Biochemist: The target is a lysozyme from Acrididae, the grasshopper family.
Target sequence: MATTARHLTPLLLLIVSPFAASQGEGLVVSEQCLHCLCVANGCDTEKVCGDGERNCGPFQISEPFWVDAYKPVIPGDLPTDLRAFQRCADDIFCSAKAVEAYMGRFPKDCNGDGSVDCMDFMLIHQHGPGACGGDRTVAPVLRFIACWNSIKEANSTTQTLPS
Starting binder sequence: MREELEKLAEEIADIFRENLKTMSESEALKEIFKEAEKRSKEKGLTLFEKQALGYLIRKAVREILKELQ

Computed backbone of the complex, before any changes:
């Protein structure tokens, strides 16, 4: 658990910098969660980040989302470059890092089940953290639910081998 | 890990370069993803890593198709 510096971040009572917490390390966006977030957003190579698109790439992130995720960049890029967002959003590794960083920064129990889990991350992605108790009947959320239920069923039957 | 998956995607797509000259993209992708599944098992890729490999393969195939025009 990260411990906040006195003036900046949540006090975690451990000597862990706020920067570590903001990088998504130690948060619970698992690889199975990333898989279903990608499925929900239509992970295919035909979604090119074009001019005028508000949501780009395999995770359908926006530029404000990317900024809030601390502007991760692909190798060799600069966060101040005019096209840095587009290149990151279209890159499955960079955009996944942005999702991890965003969810580490804005965790919320959107569905009221007492914990912050991947369903909450989907709702936060879809509606923002301030409105994440919102509509669950939209197509991306329905795709997420189907994917995540399949993962949960596989995990609960330790005999789901091999893929 | 990024570089390994990028290299693997390019290798897989390149195996089918000649097929892409005569097959439709959708037919070729079926064969390409059979090879991708085999390689994913051999390397023990996670669910998300397999998904990332598929994304990278589609990008690599699009680049090959541009070259063949």
């Amino acid at each position: 658990m990260a411990t906040t510096a006195r003036h900046l971040t949540p006090l975690l009572l451990l000597i862990v910098s706020p920067f570590a917490a903001s990088q998504g390390e130690g948060l619970v966006v698992s690889e199975q969660c990333l898989h279903c977030l990608c499925v929900a957003n239509g992970c295919d190579t035909e979604k090119v980040c074009g001019d005028g698109e508000r949501n780009c790439g395999p995770f359908q992130i926006s530029e404000p989302f990317w900024v809030d995720a601390y502007k991760p960049v692909i190798p060799g890029d600069l966060p101040t470059d005019l096209r840095a967002f587009q290149r990151c959003a279209d890159d499955i590794f960079c955009s996944a890092k942005a999702v991890e960083a965003y969810m580490g920064r804005f965790p919320k129990d959107c569905n009221g089940d007492g914990s912050v889990d991947c369903m909450d991350f989907m709702l936060i992605h879809q509606h923002g953290p301030g409105a994440c108790g919102g509509d669950r009947t939209v197509a991306p959320v329905l795709r997420f639910i189907a994917c995540w239920n399949s993962i949960k069923e596989a995990n609960s039957t330790t005999q789901t081998l091999p893929s | 890990m990024r570089e390994e998956l990028e290299k693997l995607a390019e290798e897989i797509a390149d195996i089918f370069r000649e097929n892409l000259k005569t097959m439709s993209e959708s037919e070729a992708l079926k064969e390409i993803f059979k090879e991708a599944e085999k390689r994913s098992k051999e390397k023990g890729l996670t669910l998300f890593e397999k998904q990332a490999l598929g994304y990278l393969i589609r990008k690599a195939v699009r680049e090959i198709l541009k070259e063949l025009q």
Every structure and binding call discussed here is computed, and none has been measured. The first design makes three edits in the binder's helix 3: Q51R, Y55E and R58S. How does it fare?

Structural biologist: It ranks far worse than the baseline, which stays as it was. In the baseline, Gln51 hydrogen-bonds to the target's His35 and packs on His35, Cys38 and Cys43. Tyr55 packs on the target's Thr45, Pro58 and Ile92 and hydrogen-bonds to the backbone of Asp90, while Arg58 only grazes Thr45. The edited binder has no reliable placement. Glu55 would bring negative charge towards Asp90, a plausible part of the problem.

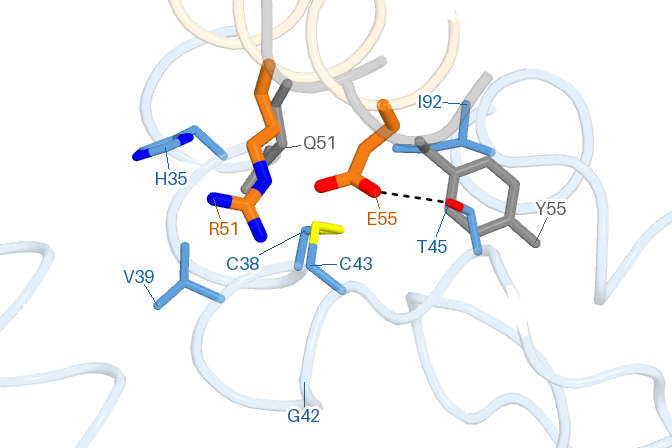
Q51R and Y55E near target residues His35, Cys43, Thr45 and Ile92, with the old side chains gray, the new ones orange and the target blue. Dashes in these pictures mark polar contacts in a single prediction; some don't hold up in repeat predictions, and the text doesn't count them.

Biochemist: Next, also in helix 3: A52F, Y55N and K59H.

Structural biologist: Strongly disfavored by the calculation, so the baseline is kept. Ala52 packs on the target's Ile92 and Phe93, and Lys59 lies loosely near Asp90. With the edits, the model cannot settle on a pose. Asn55 is smaller than tyrosine and has no aromatic ring, which may cost packing, but the bulkier Phe52 could be as much to blame.

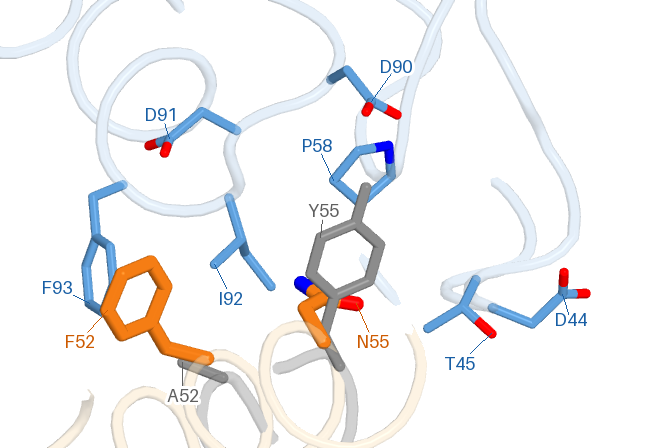
Y55N and A52F, laid onto the earlier design's pose, near target residues Asp90, Ile92 and Phe93.

Biochemist: What do L47S and Y55H do, at the start and middle of helix 3?

Structural biologist: The predicted effect is negative, and large; neither edit is carried forward. Leu47 packs on the target's His35 in the baseline, and Tyr55 makes the contacts already described. The new binder's position is unresolved. Ser47 offers far less greasy surface than leucine, a likely handicap, though the pair can't be separated.

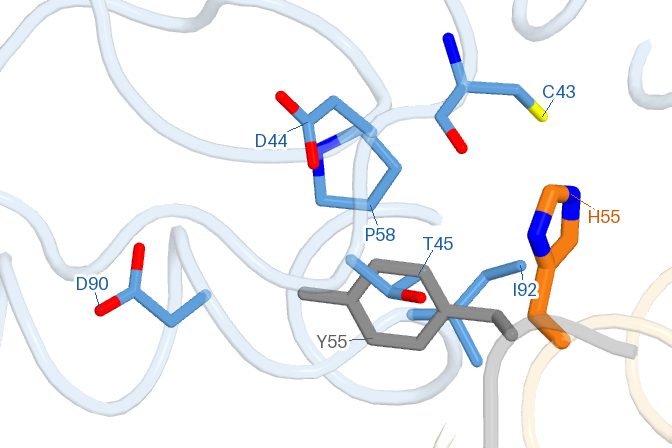
Y55H near target residues Thr45, Pro58, Asp90 and Ile92.

Biochemist: The next design has R2F in helix 1, with L47S and R62H in helix 3.

Structural biologist: It comes out far behind in the prediction, and the baseline stands. Arg2 packs on the target's Pro75 and Phe93 and forms a salt bridge with Asp91. Arg62 has only slight contact with Glu46. No trustworthy pose emerges after the edits. Phe2 cannot pair with Asp91's charge, which may hurt, but L47S is present here too.

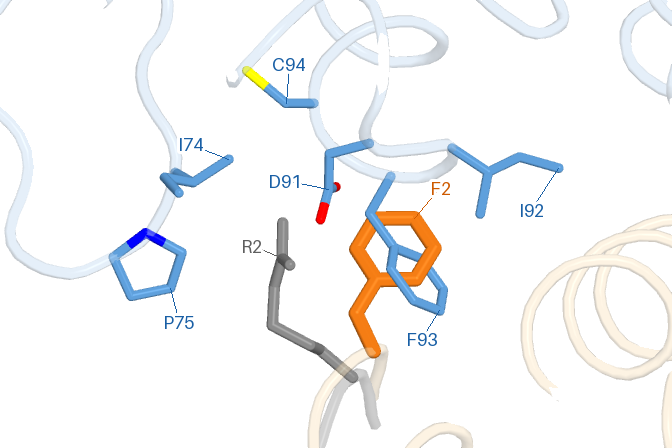
R2F, laid onto the earlier design's pose, near target residues Pro75, Asp91 and Phe93.

Biochemist: Then three more in helix 3: K50F, Q51M and L56I.

Structural biologist: This ranks far worse, leaving the baseline unchanged. Position 50 has no lasting target contact before or after, and Ile56 still packs on the target's Phe93, as Leu56 does. Met51 keeps His35 and Cys43 and adds Val39, but loses the hydrogen bonds to His35. That lost polar pairing is one candidate reason; the contacts alone don't account for so large a drop.

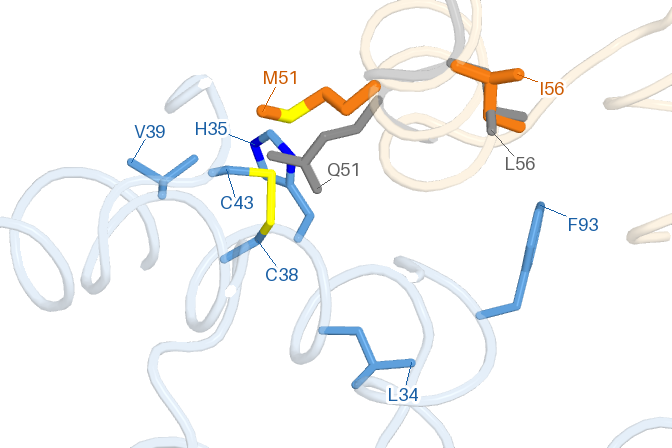
Q51M and L56I near target residues His35, Val39, Cys43 and Phe93.

Biochemist: How about F48Y, R58Y and K59H, all in helix 3?

Structural biologist: Disfavored by a wide margin, so nothing carries over. Phe48 packs on the target's Glu31, Leu34, Phe59, Ile92 and Ala96. The edited design gives no dependable pose. Tyrosine's hydroxyl may sit poorly in that mostly nonpolar patch, though the edits at 58 and 59 could also contribute.

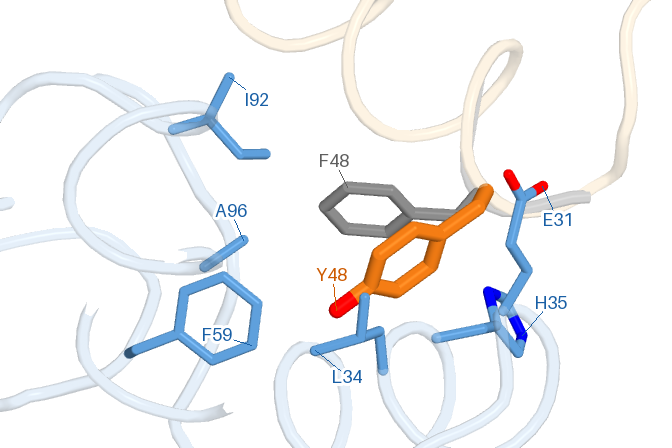
F48Y, laid onto the earlier design's pose, near target residues Leu34, Phe59, Ile92 and Ala96.

Biochemist: And A52P with L56F, further along the same helix?

Structural biologist: Far behind the baseline, which remains in place. Ala52 packs on the target's Ile92 and Phe93, and Leu56 on Phe93; afterwards the binder cannot be placed with confidence. Proline tends to disrupt a helix when it falls mid-helix, so A52P is a reasonable suspect, but L56F isn't cleared.

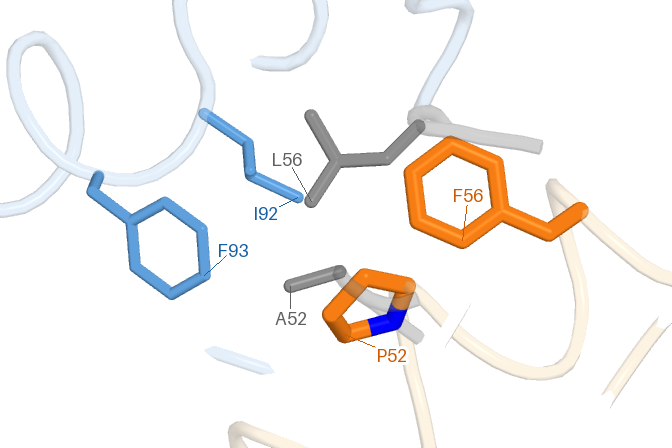
A52P and L56F near target residues Ile92 and Phe93.

Biochemist: Now K41E in helix 2 and F48W in helix 3.

Structural biologist: This design comes out ahead, and both edits join the baseline. Position 41 has no steady target contact either way. Trp48 keeps all of Phe48's contacts and adds the target's His35 and Cys38. Its larger aromatic surface probably helps, although the two edits were not tested separately.

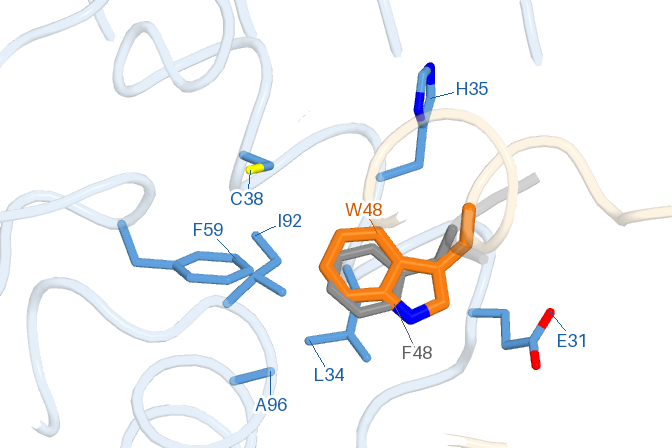
F48W near target residues Glu31, Leu34, His35, Cys38 and Phe59.

Biochemist: On that new baseline, T46Y in the loop before helix 3, plus L47N and Q51Y?

Structural biologist: The predicted effect is strongly negative, and the baseline holds. The binder shifts to a different pose. Thr46's hydrogen bond to the target's Glu31 disappears, and Asn47 trades His35 for Ser30 and the backbone of Val29. Tyr51 spreads over Glu31, Leu34, His35, Cys38, Phe59 and Ile92, much of the patch Trp48 covers in the baseline, so crowding is plausible.

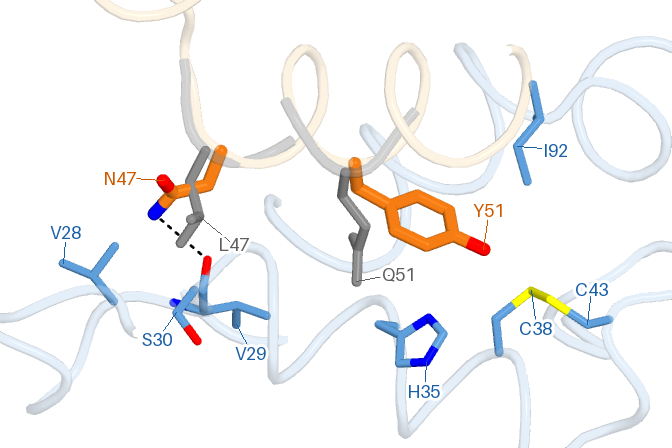
Q51Y and L47N, with the old binder laid onto the new pose, near target residues Val29, Ser30 and His35.

Biochemist: What of I12F in helix 1, with E49K and I57V in helix 3?

Structural biologist: It ranks better, and all three edits are kept. Positions 12 and 57 make no steady target contact. Glu49 sits near the target's Glu31, like charge beside like; Lys49 forms a salt bridge with it instead. That charge reversal is the likeliest source of the gain, though it wasn't isolated.

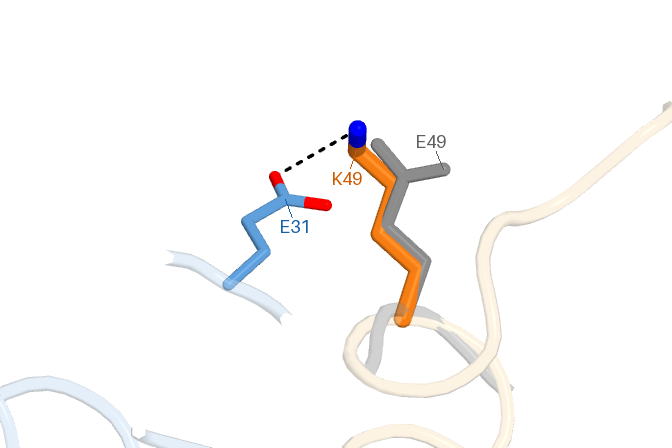
E49K near target residue Glu31.

Biochemist: And Q51L with Y55L?

Structural biologist: Behind the baseline, plainly but not drastically, so the baseline stays. Leu51 still packs on the target's His35 and Cys43 but loses Cys38 and the hydrogen bond to His35. Leu55 holds Ile92 yet gives up Pro58 and the hydrogen bond to Asp90's backbone. Leucine's side chain cannot hydrogen-bond, which fits the decline.

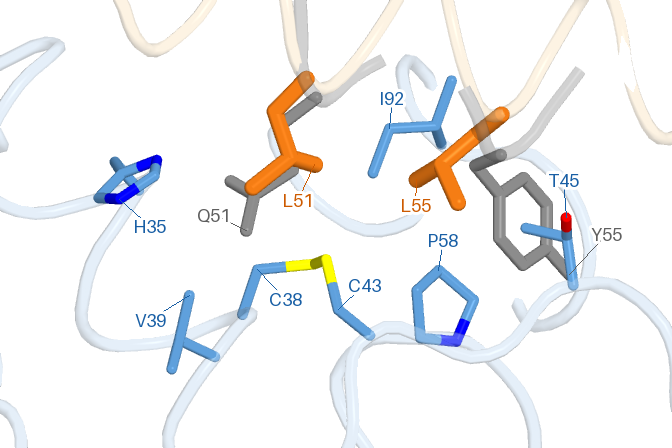
Q51L and Y55L near target residues His35, Cys43, Pro58 and Ile92.

Biochemist: Next come L47I, Q51I and A52P.

Structural biologist: The calculation heavily disfavors them, and none is retained. Leu47 and Gln51 both meet the target's His35 in the baseline, and Ala52 packs on Ile92. The new pose can't be trusted. Proline in the helix is again a likely culprit, but not a proven one.

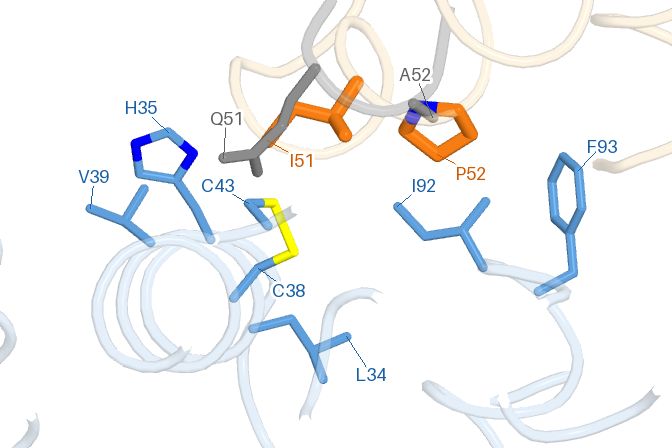
Q51I and A52P near target residues His35, Cys43, Ile92 and Phe93.

Biochemist: How does E6K in helix 1 do, combined with T46Q and Q51D?

Structural biologist: Far worse than the baseline, which is unchanged. Glu6 lies near the target's Asp91, an unfavorable pairing, but Lys6 gains no steady contact. Gln46 loses the hydrogen bond to Glu31. Asp51 keeps its hydrogen bond to His35 but drops Cys38. These modest losses don't fully explain the size of the fall.

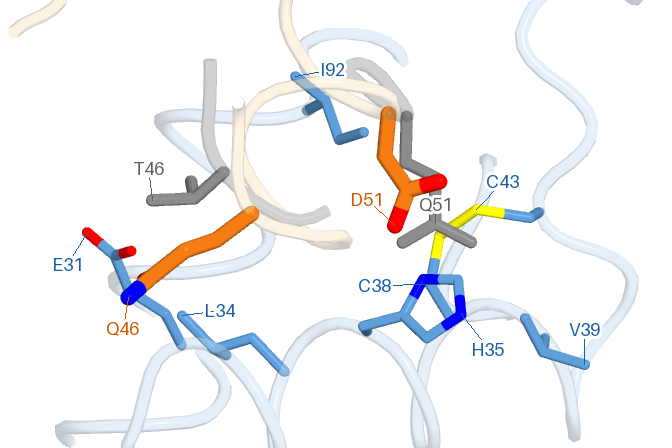
Q51D and T46Q near target residues Glu31, His35, Cys38 and Cys43.

Biochemist: Then W48E, V57I and E63K, all in helix 3?

Structural biologist: A large loss in the ranking; the baseline continues. Trp48 covers the target's Glu31, Leu34, His35, Cys38, Phe59, Ile92 and Ala96, whereas positions 57 and 63 lack steady contacts. No firm pose survives. Glu48 would put a negative charge near Glu31 and forfeit the aromatic surface, probably a poor exchange.

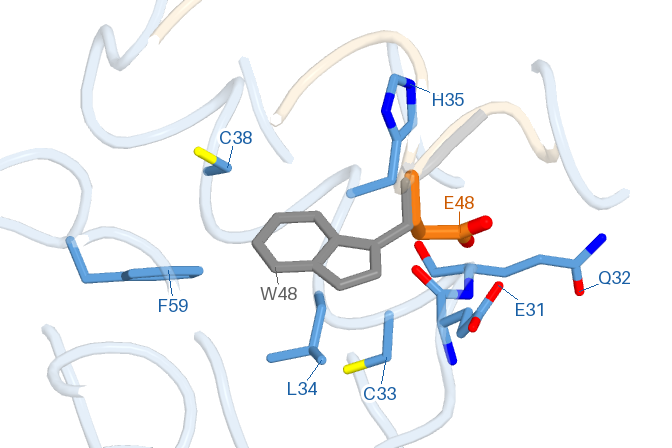
W48E, laid onto the earlier design's pose, near target residues Glu31, Leu34, His35 and Phe59.

Biochemist: And L47M with W48V?

Structural biologist: Also far behind, with no change to the baseline. The model loses its grip on where the binder sits. Valine is nonpolar but much smaller than tryptophan, so it likely leaves much of that patch uncovered. The share due to L47M is unknown.

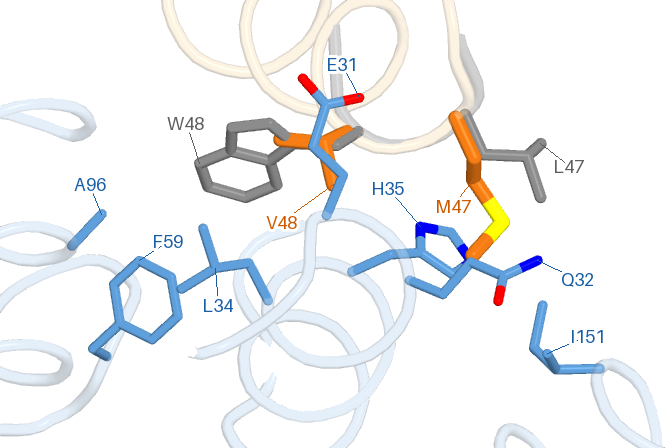
W48V and L47M, laid onto the earlier design's pose, near target residues Leu34, His35, Phe59 and Ile151.

Biochemist: What about D14E in helix 1 and Q51E in helix 3?

Structural biologist: It ranks worse, by a plain margin, and the baseline is kept. Position 14 has no steady target contact. Glu51 still packs on the target's His35 and Cys43 but loses Cys38 and the hydrogen bond to His35. Tyr55 gains Asp44 and Thr45, evidently not enough to compensate.

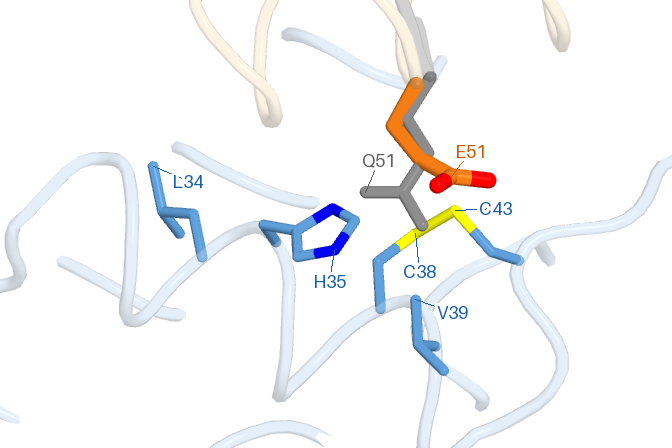
Q51E near target residues His35, Cys38 and Cys43.

Biochemist: Now L5F in helix 1, E25P in helix 2 and A52I in helix 3.

Structural biologist: Favored by the calculation, so all three enter the baseline. Phe5 touches the target's Phe93 more lightly than Leu5 did, and position 25 touches nothing steadily. Ile52 packs on both Ile92 and Phe93, where Ala52 reached only Ile92. More nonpolar surface there is the likeliest help. Elsewhere, Leu47 gains Ile151, while Gln51 loses its packing on His35 and Cys38.

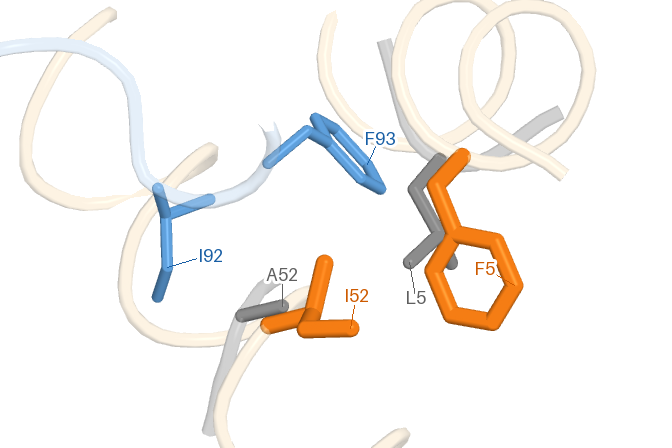
A52I and L5F near target residues Ile92 and Phe93.

Biochemist: Last, L47I, R58L and K59N in helix 3.

Structural biologist: The predicted effect is negative and large, so the baseline stands. Ile47 keeps the target's His35 but swaps Ile151 for Gln32. Leu58 loses arginine's hydrogen bond to Cys43's backbone, and Asn59 loses lysine's packing on Thr45 and hydrogen bond to Asp90's backbone. Losing those polar contacts together may explain much of it.

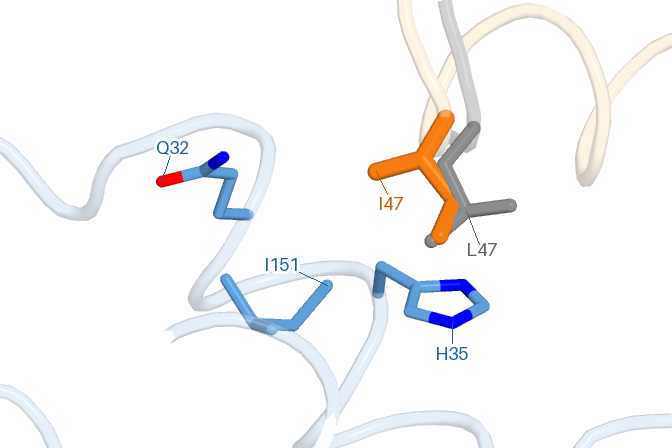
L47I near target residues Gln32, His35 and Ile151.

Biochemist: So which design finishes on top?

Structural biologist: The one carrying K41E, F48W, I12F, E49K, I57V, L5F, E25P and A52I, which ranks far better than the start.
Final binder sequence: MREEFEKLAEEFADIFRENLKTMSPSEALKEIFKEAEKRSEEKGLTLWKKQILGYLVRKAVREILKELQ

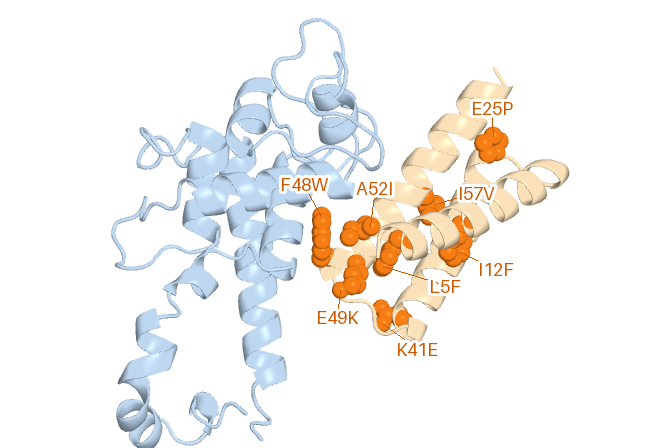
The whole final complex, with the target pale blue, the binder pale orange and the side chains that differ from the start as orange spheres.

Biochemist: What does this target want from a binder?

Structural biologist: The predictions favor a helix 3 that presents a broad aromatic at 48, over the target's Leu34, His35 and Phe59. Tryptophan is in the best design, while tyrosine, valine and glutamate all appear in losing ones. Position 49 suits a positive charge facing Glu31. Position 52 suits a mid-sized nonpolar side chain against Ile92 and Phe93; designs with phenylalanine or proline there fall far behind.

Tyr55 is worth keeping for its mix of packing and hydrogen bonding, since no replacement tried there ranks better. The same holds for Leu47 by His35 and for Gln51, though Gln51's contacts thin out in the final design, so its role is less clear. Arg2, Arg58, Lys59 and Arg62 meet acidic residues or backbone on the target, and Thr46 hydrogen-bonds to Glu31; designs that change them lose, always alongside other edits. Best avoided are added negative charge near Glu31 or Asp90, and proline within helix 3.